# Fitting a nanobody to a ribonuclease P protein

The surface this nanobody covers spans a helix, several strands and the neighbouring loops, mixing hydrophobic side chains with charged and polar ones. It belongs to the protein component of ribonuclease P from Cellvibrionales. Every structure and outcome here comes from computer prediction, so effects on binding are plausible estimates and none has been measured.

Target sequence: MPIFSFKKTQRLLNASDYKQVFDHNRVKVANSSLLILAKPADGTSSRLGLVVAKKNIPTAVQRNRIKRVARETFRKAQFNRPLDIVFLARQGADSQSVQKLTGILEKSWAKLDERCKMLYQNA

Starting nanobody: QVQLQESGGGLVQAGGSLRVSCAASGRTSSLFAVAWFRQAPGKEREFLAAMLVLNIPSYGDSVRGRFTISRDYAKNSVDLQLDGLRPEDTAVYYCAASRSVTGYRRPESYDYWGQGTQVTVSS

Residues are numbered sequentially along each chain, without an antibody numbering scheme. All substitutions are in the nanobody, and each candidate is built from and compared with the current lead, the best design so far.

## Candidate 1

What do A33V in CDR1 and T102V in CDR3 do to the starting design? The pair outperforms it in silico and becomes the current lead.

Position 33 has no steady contact with the target before or after. Position 102 only grazes target N25, K28 and L37, whether as threonine or valine. Both substitutions add hydrophobic character, but the contacts do not explain the gain.

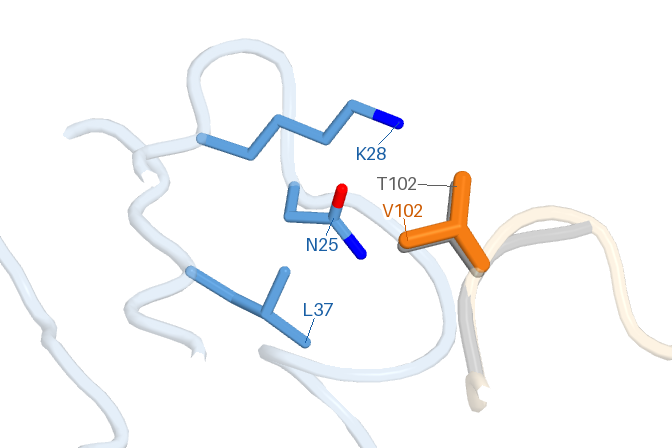
T102V beside target N25, K28 and L37, with the old side chain gray, the new one orange and target residues blue. The close-ups each come from a single predicted structure, whose polar contacts are dashed; some don't hold up in repeat predictions, and the text doesn't count them.

## Candidate 2

How does the lead respond to L52P in CDR2 with S100R and Y104H in CDR3? The combination is predicted to be severely damaging and is dropped.

In the lead, L52 and Y104 rest against target F22, Y104 also touches and hydrogen-bonds to target D23, and S100 skims target L35. The candidate cannot be placed reliably on the target. Disturbing two partners of F22 at once is a plausible cause.

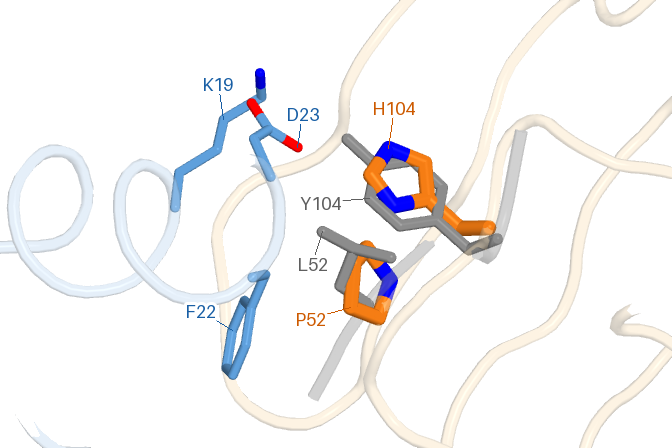
Y104H and L52P, overlaid on the lead's pose, near target K19, F22 and D23.

## Candidate 3

What follows from S29W and F32V, both in CDR1? They are expected to hurt badly, and the lead stands.

Tryptophan lies against target Q91 but gives up serine's hydrogen bond to it. F32 sits on target L35 and L88, whereas valine, probably too short to reach them, only brushes target K55. The nanobody's R99 also loses its backbone hydrogen bond to target R90.

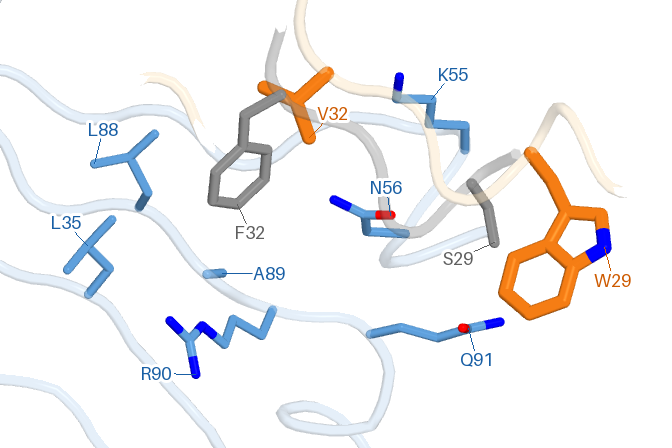
S29W and F32V among target L35, K55, N56, L88, A89, R90 and Q91.

## Candidate 4

How do F32P in CDR1 and R105V in CDR3 fare? This candidate underperforms by a wide margin in silico and is set aside.

R105V removes a positive charge near target K19, which might seem useful. Proline, however, leaves target L35 and L88, and neither new residue keeps a steady contact. Backbone hydrogen bonds from L31 to target K55 and from R99 to target R90 vanish, while framework R71 nears the like-charged K55.

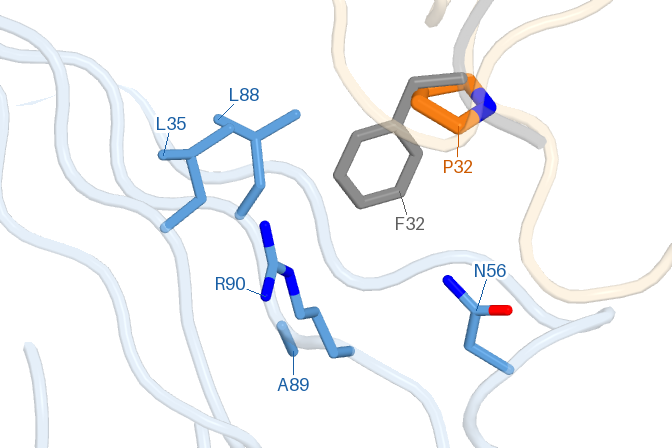
F32P with target L35, N56, L88, A89 and R90.

## Candidate 5

What about F32Y in CDR1 with R99K and Y104F in CDR3? Together they are predicted to be very damaging and are not kept.

No trustworthy pose emerges. Each swap looks conservative, yet F32Y brings a hydroxyl to the hydrophobic site at target L35 and L88, and Y104F removes the hydroxyl suited to bonding with target D23. R99K keeps the charge at a position that bonds to target R90 through the backbone. Their individual effects cannot be separated.

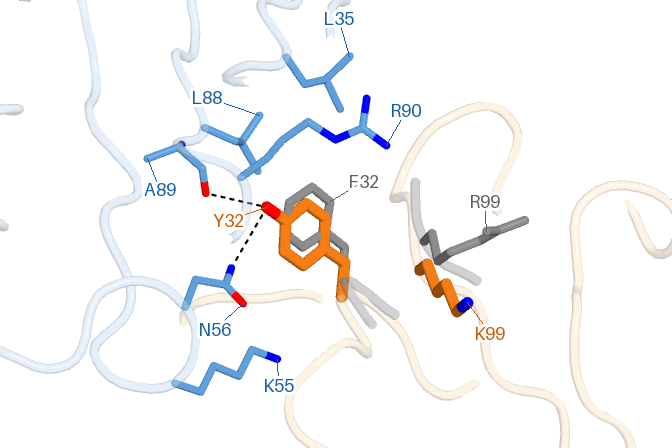
F32Y and R99K with target L35, K55, N56, L88, A89 and R90.

## Candidate 6

What happens with V53A and S58R in CDR2? A large loss is predicted, so the lead is unchanged.

V53 nestles among target F22, V51 and L88, and alanine would fill less of that space. S58 lies at the edge of target K19, where arginine could add repulsion. Both explanations are tentative, since the candidate's placement is uncertain.

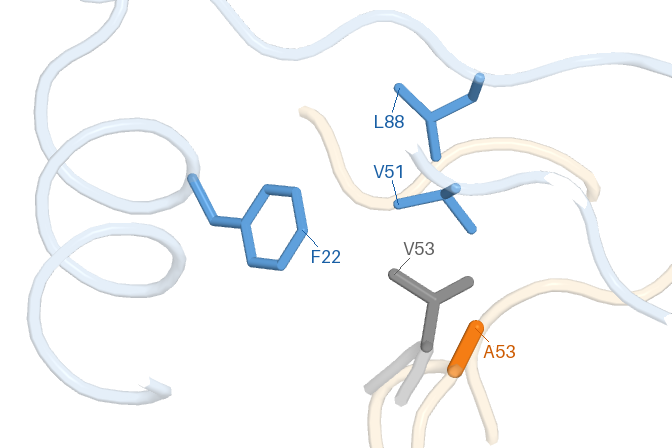
V53A, overlaid on the lead's pose, with target F22, V51 and L88.

## Candidate 7

How do R27K in CDR1 and L52F in CDR2 compare with the lead? They underperform heavily in silico and are discarded.

Lysine loses arginine's faint contact with target Q91. F52 still meets target F22, and V101 gains target L37, but V53 comes away from target F22 and L88, and I56 from target K19. The larger ring may displace its CDR2 neighbours.

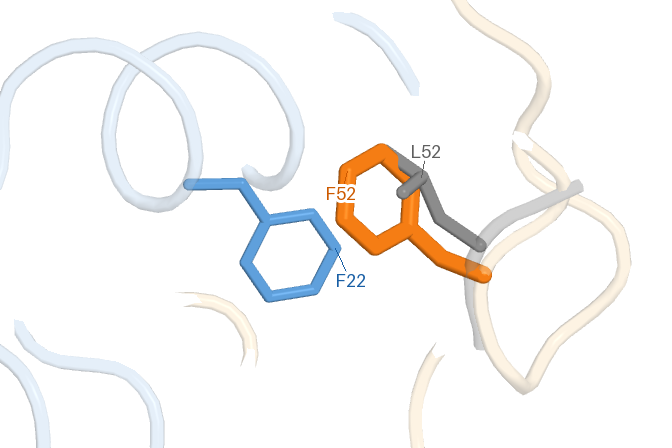
L52F beside target F22.

## Candidate 8

What is the effect of S29W in CDR1 with Y104L in CDR3? The pair is expected to hurt greatly and goes no further.

The prediction settles on no dependable arrangement. Both substitutions remove hydroxyl groups from residues that hydrogen-bond in the lead, S29 to target Q91 and Y104 to target D23. Leucine also lacks the ring that tyrosine lays against target F22.

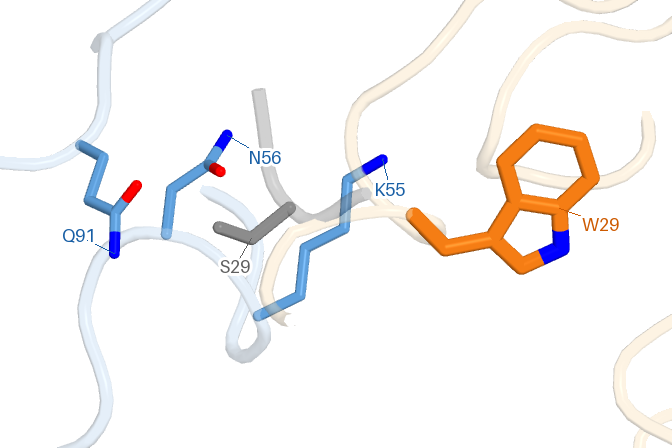
S29W, overlaid on the lead's pose, near target K55, N56 and Q91.

## Candidate 9

Where do F32V in CDR1 and V102D in CDR3 leave the design? It falls far behind in silico, and the lead stays.

D102 turns a glancing contact into a salt bridge with target K28. Meanwhile, V32 loses target L35 and scarcely reaches L88, R99 loses its backbone bond to target R90, and Y104 leaves target F22. An added charge pair apparently cannot offset these losses.

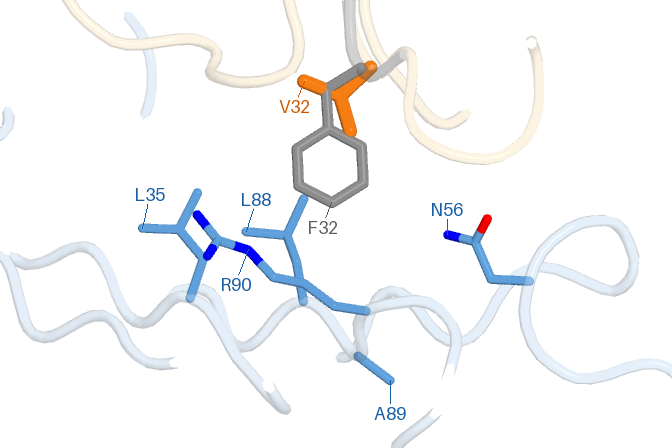
F32V with target L35, N56, L88, A89 and R90.

## Candidate 10

How does CDR1 take T28V and F32Y? The pair is predicted to be damaging and is not adopted.

Position 28 just brushes target K55 either way. Y32 keeps target L88 and hydrogen-bonds to the backbone of target A89, but loses L35. Again R99 loses its bond to target R90, and Y104 parts from target F22. Satisfying the new hydroxyl may shift the nanobody.

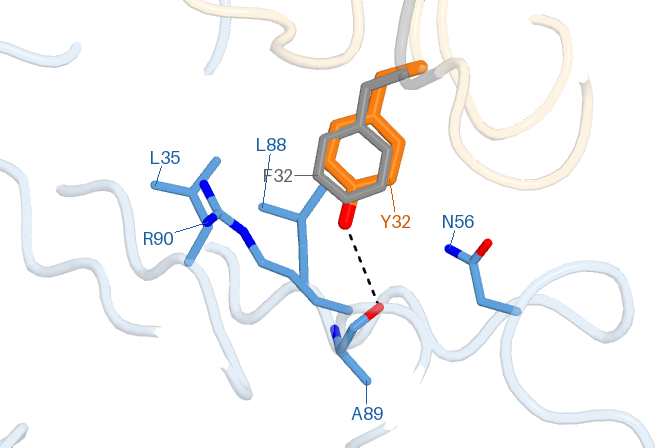
F32Y with target L35, N56, L88, A89 and R90.

## Candidate 11

What comes of P57T in CDR2 with R99T and V101I in CDR3? The trio is predicted to be advantageous and becomes the current lead.

Position 57 remains marginal to target K19. T99 preserves the backbone bond to target R90, showing that this bond does not require arginine. I101 meets target F22 as valine did, and I56 gains contact with F22. Shedding a positive charge near R90 may help, though no substitution is tested alone.

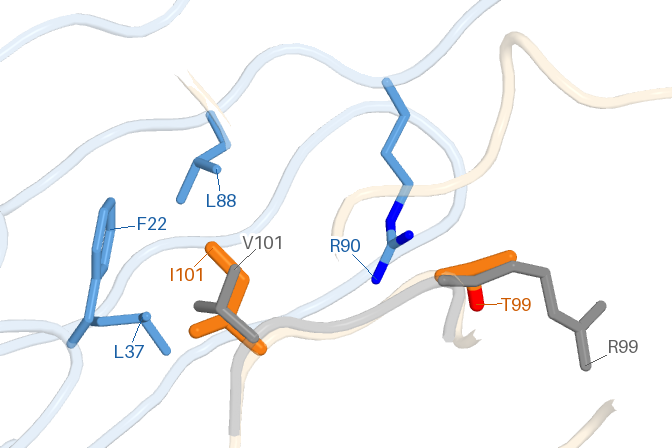
V101I and R99T with target F22, L37, L88 and R90.

## Candidate 12

What does F32Y in CDR1 do alongside L54I and I56L in CDR2? The set is expected to hurt substantially and is rejected.

The CDR2 isomers retain their partners: target Y18 and V51 for position 54, and target A15, Y18, K19 and F22 for position 56. Y32 holds target L35 and L88 and bonds to the A89 backbone, but loses target R90. T99's bond to R90 and V53's contact with L88 also disappear, again suggesting that tyrosine disturbs its surroundings.

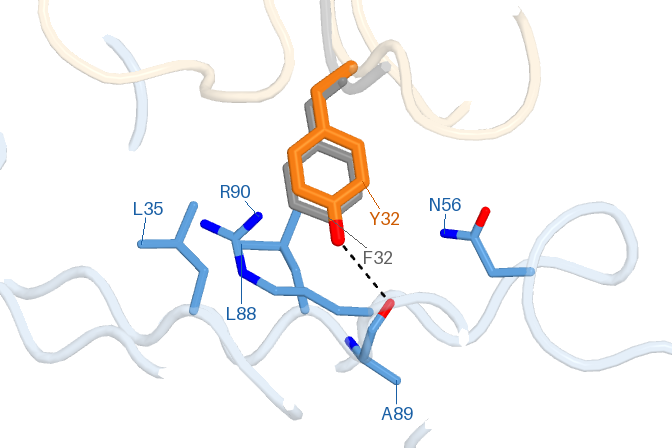
F32Y amid target L35, N56, L88, A89 and R90.

## Candidate 13

What results from V53P in CDR2 and I101V in CDR3? This candidate outperforms the current lead in silico and replaces it.

P53 keeps valine's contacts with target F22, V51 and L88, and the restored V101 still meets F22, although I56 leaves it. In CDR1, S29 and L31 gain backbone hydrogen bonds to target N56, and S29 settles against target Q91. Proline may stiffen CDR2 in a shape that seats CDR1 better, but the credit belongs to the pair.

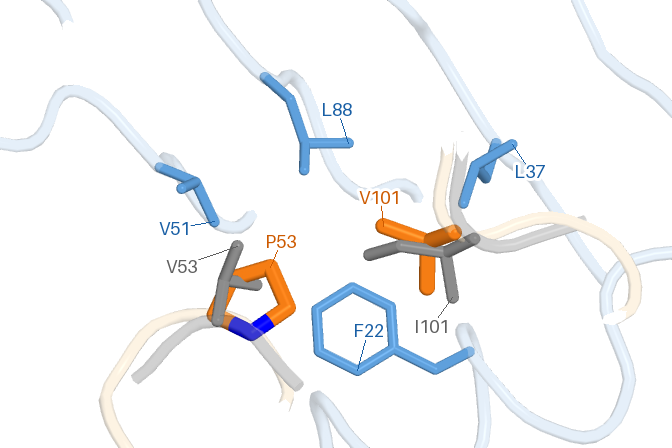
V53P and I101V with target F22, L37, V51 and L88.

## Candidate 14

How do F32Q in CDR1 and T57D in CDR2 perform? They underperform in silico, leaving the lead in place.

F32 now lies against target L35, N56, L88 and R90, while polar glutamine makes only light contacts in the area. D57 forms no salt bridge with nearby target K19. V102 gains target L35, but S29 sits less snugly at target Q91 and T99 loses its bond to R90. The flat hydrophobic ring seems hard to replace.

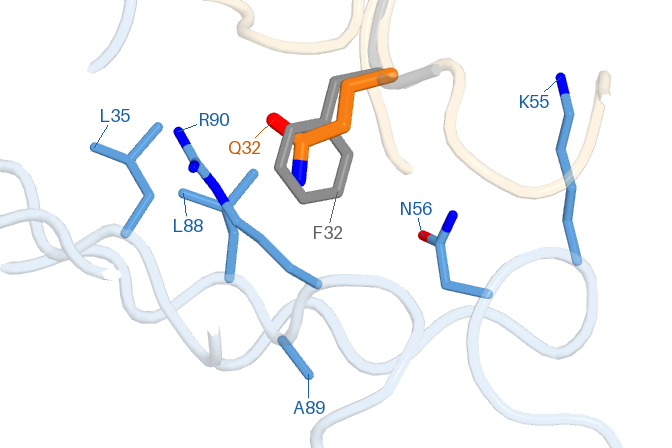
F32Q with target L35, K55, N56, L88, A89 and R90.

## Candidate 15

What changes with S29D in CDR1 and P53V in CDR2? The prediction is strongly unfavorable, and neither is retained.

D29 keeps the hydrogen bonds to target N56 and Q91 but fits less closely against Q91. V53 touches the same residues as proline. L31 loses its backbone bond to target N56, although I56 regains target F22 and R71 moves away from target K55. Looser CDR1 seating may contribute, but the contacts hardly explain so large a drop.

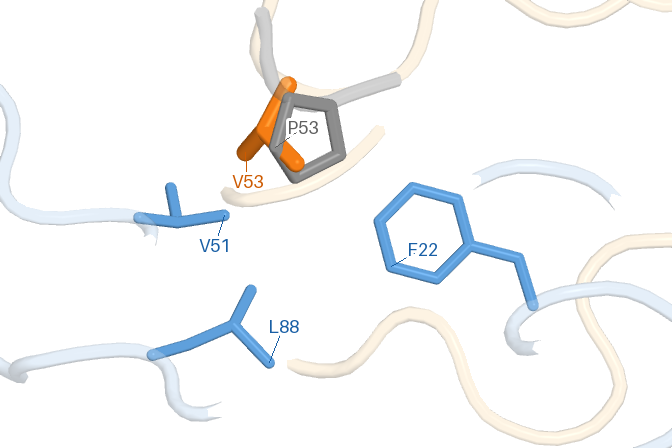
P53V with target F22, V51 and L88.

## Candidate 16

What is the outcome of S30I in CDR1 with L52W in CDR2? They are expected to hurt, and the lead holds.

Position 30 trades slight contacts with target N56 and Q91 for one with R90. W52 stays on target F22, which F32 and I56 now also reach, and F32 gains target L37. However, S29 and L31 lose their backbone bonds to target N56, and L31 its bond to K55. The added bulk may lift CDR1 from that loop.

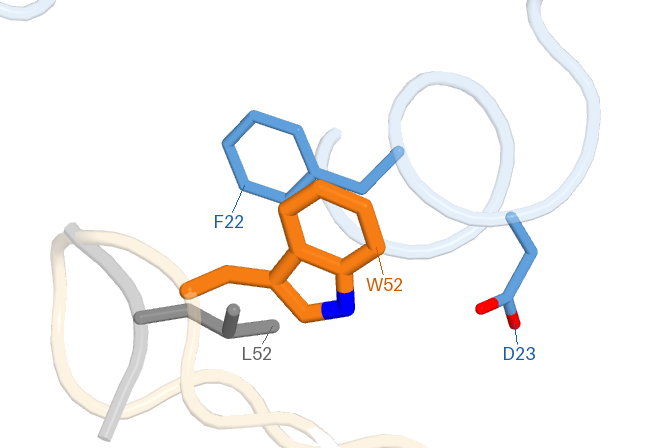
L52W beside target F22 and D23.

## What this target wants from a binder

Candidate 13 is the best design overall, carrying A33V, V53P, P57T, R99T and T102V. It far outperforms the start in silico, and its interface is predicted with confidence.

Final nanobody: QVQLQESGGGLVQAGGSLRVSCAASGRTSSLFVVAWFRQAPGKEREFLAAMLPLNITSYGDSVRGRFTISRDYAKNSVDLQLDGLRPEDTAVYYCAASTSVVGYRRPESYDYWGQGTQVTVSS

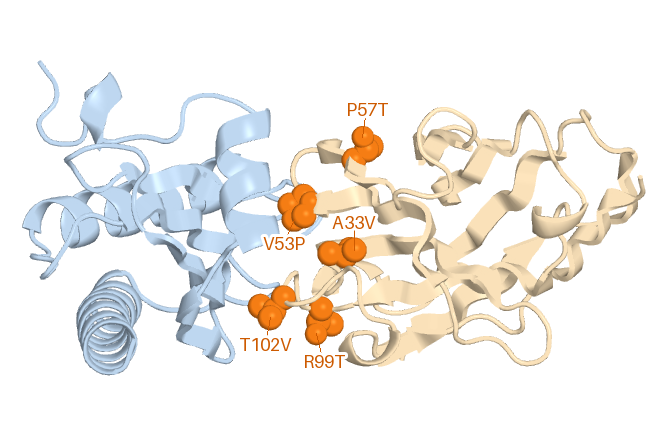
The final complex, with the target pale blue, the nanobody pale orange and side chains that differ from the start as orange spheres.

The predictions favor closely fitted hydrophobic side chains around target F22: leucine at 52, proline at 53, valine at 101 and tyrosine at 104, which also hydrogen-bonds to target D23. The nanobody's L54 and I56 extend this cover over target A15, Y18, K19 and V51. Phenylalanine is favored at 32, against target L35 and L88, since every candidate replacing it falls behind.

The favored polar contacts link R27 and a small serine at 29 to target Q91. Backbone hydrogen bonds join S29 to target N56, L31 to target K55 and N56, and T99 to target R90.

The predictions argue against replacing F32 or Y104, putting aromatic bulk at 29 or 52, shrinking 53 to alanine, or gaining a new contact at the expense of these backbone bonds. Because substitutions always come in groups, these preferences are inferred from patterns across candidates.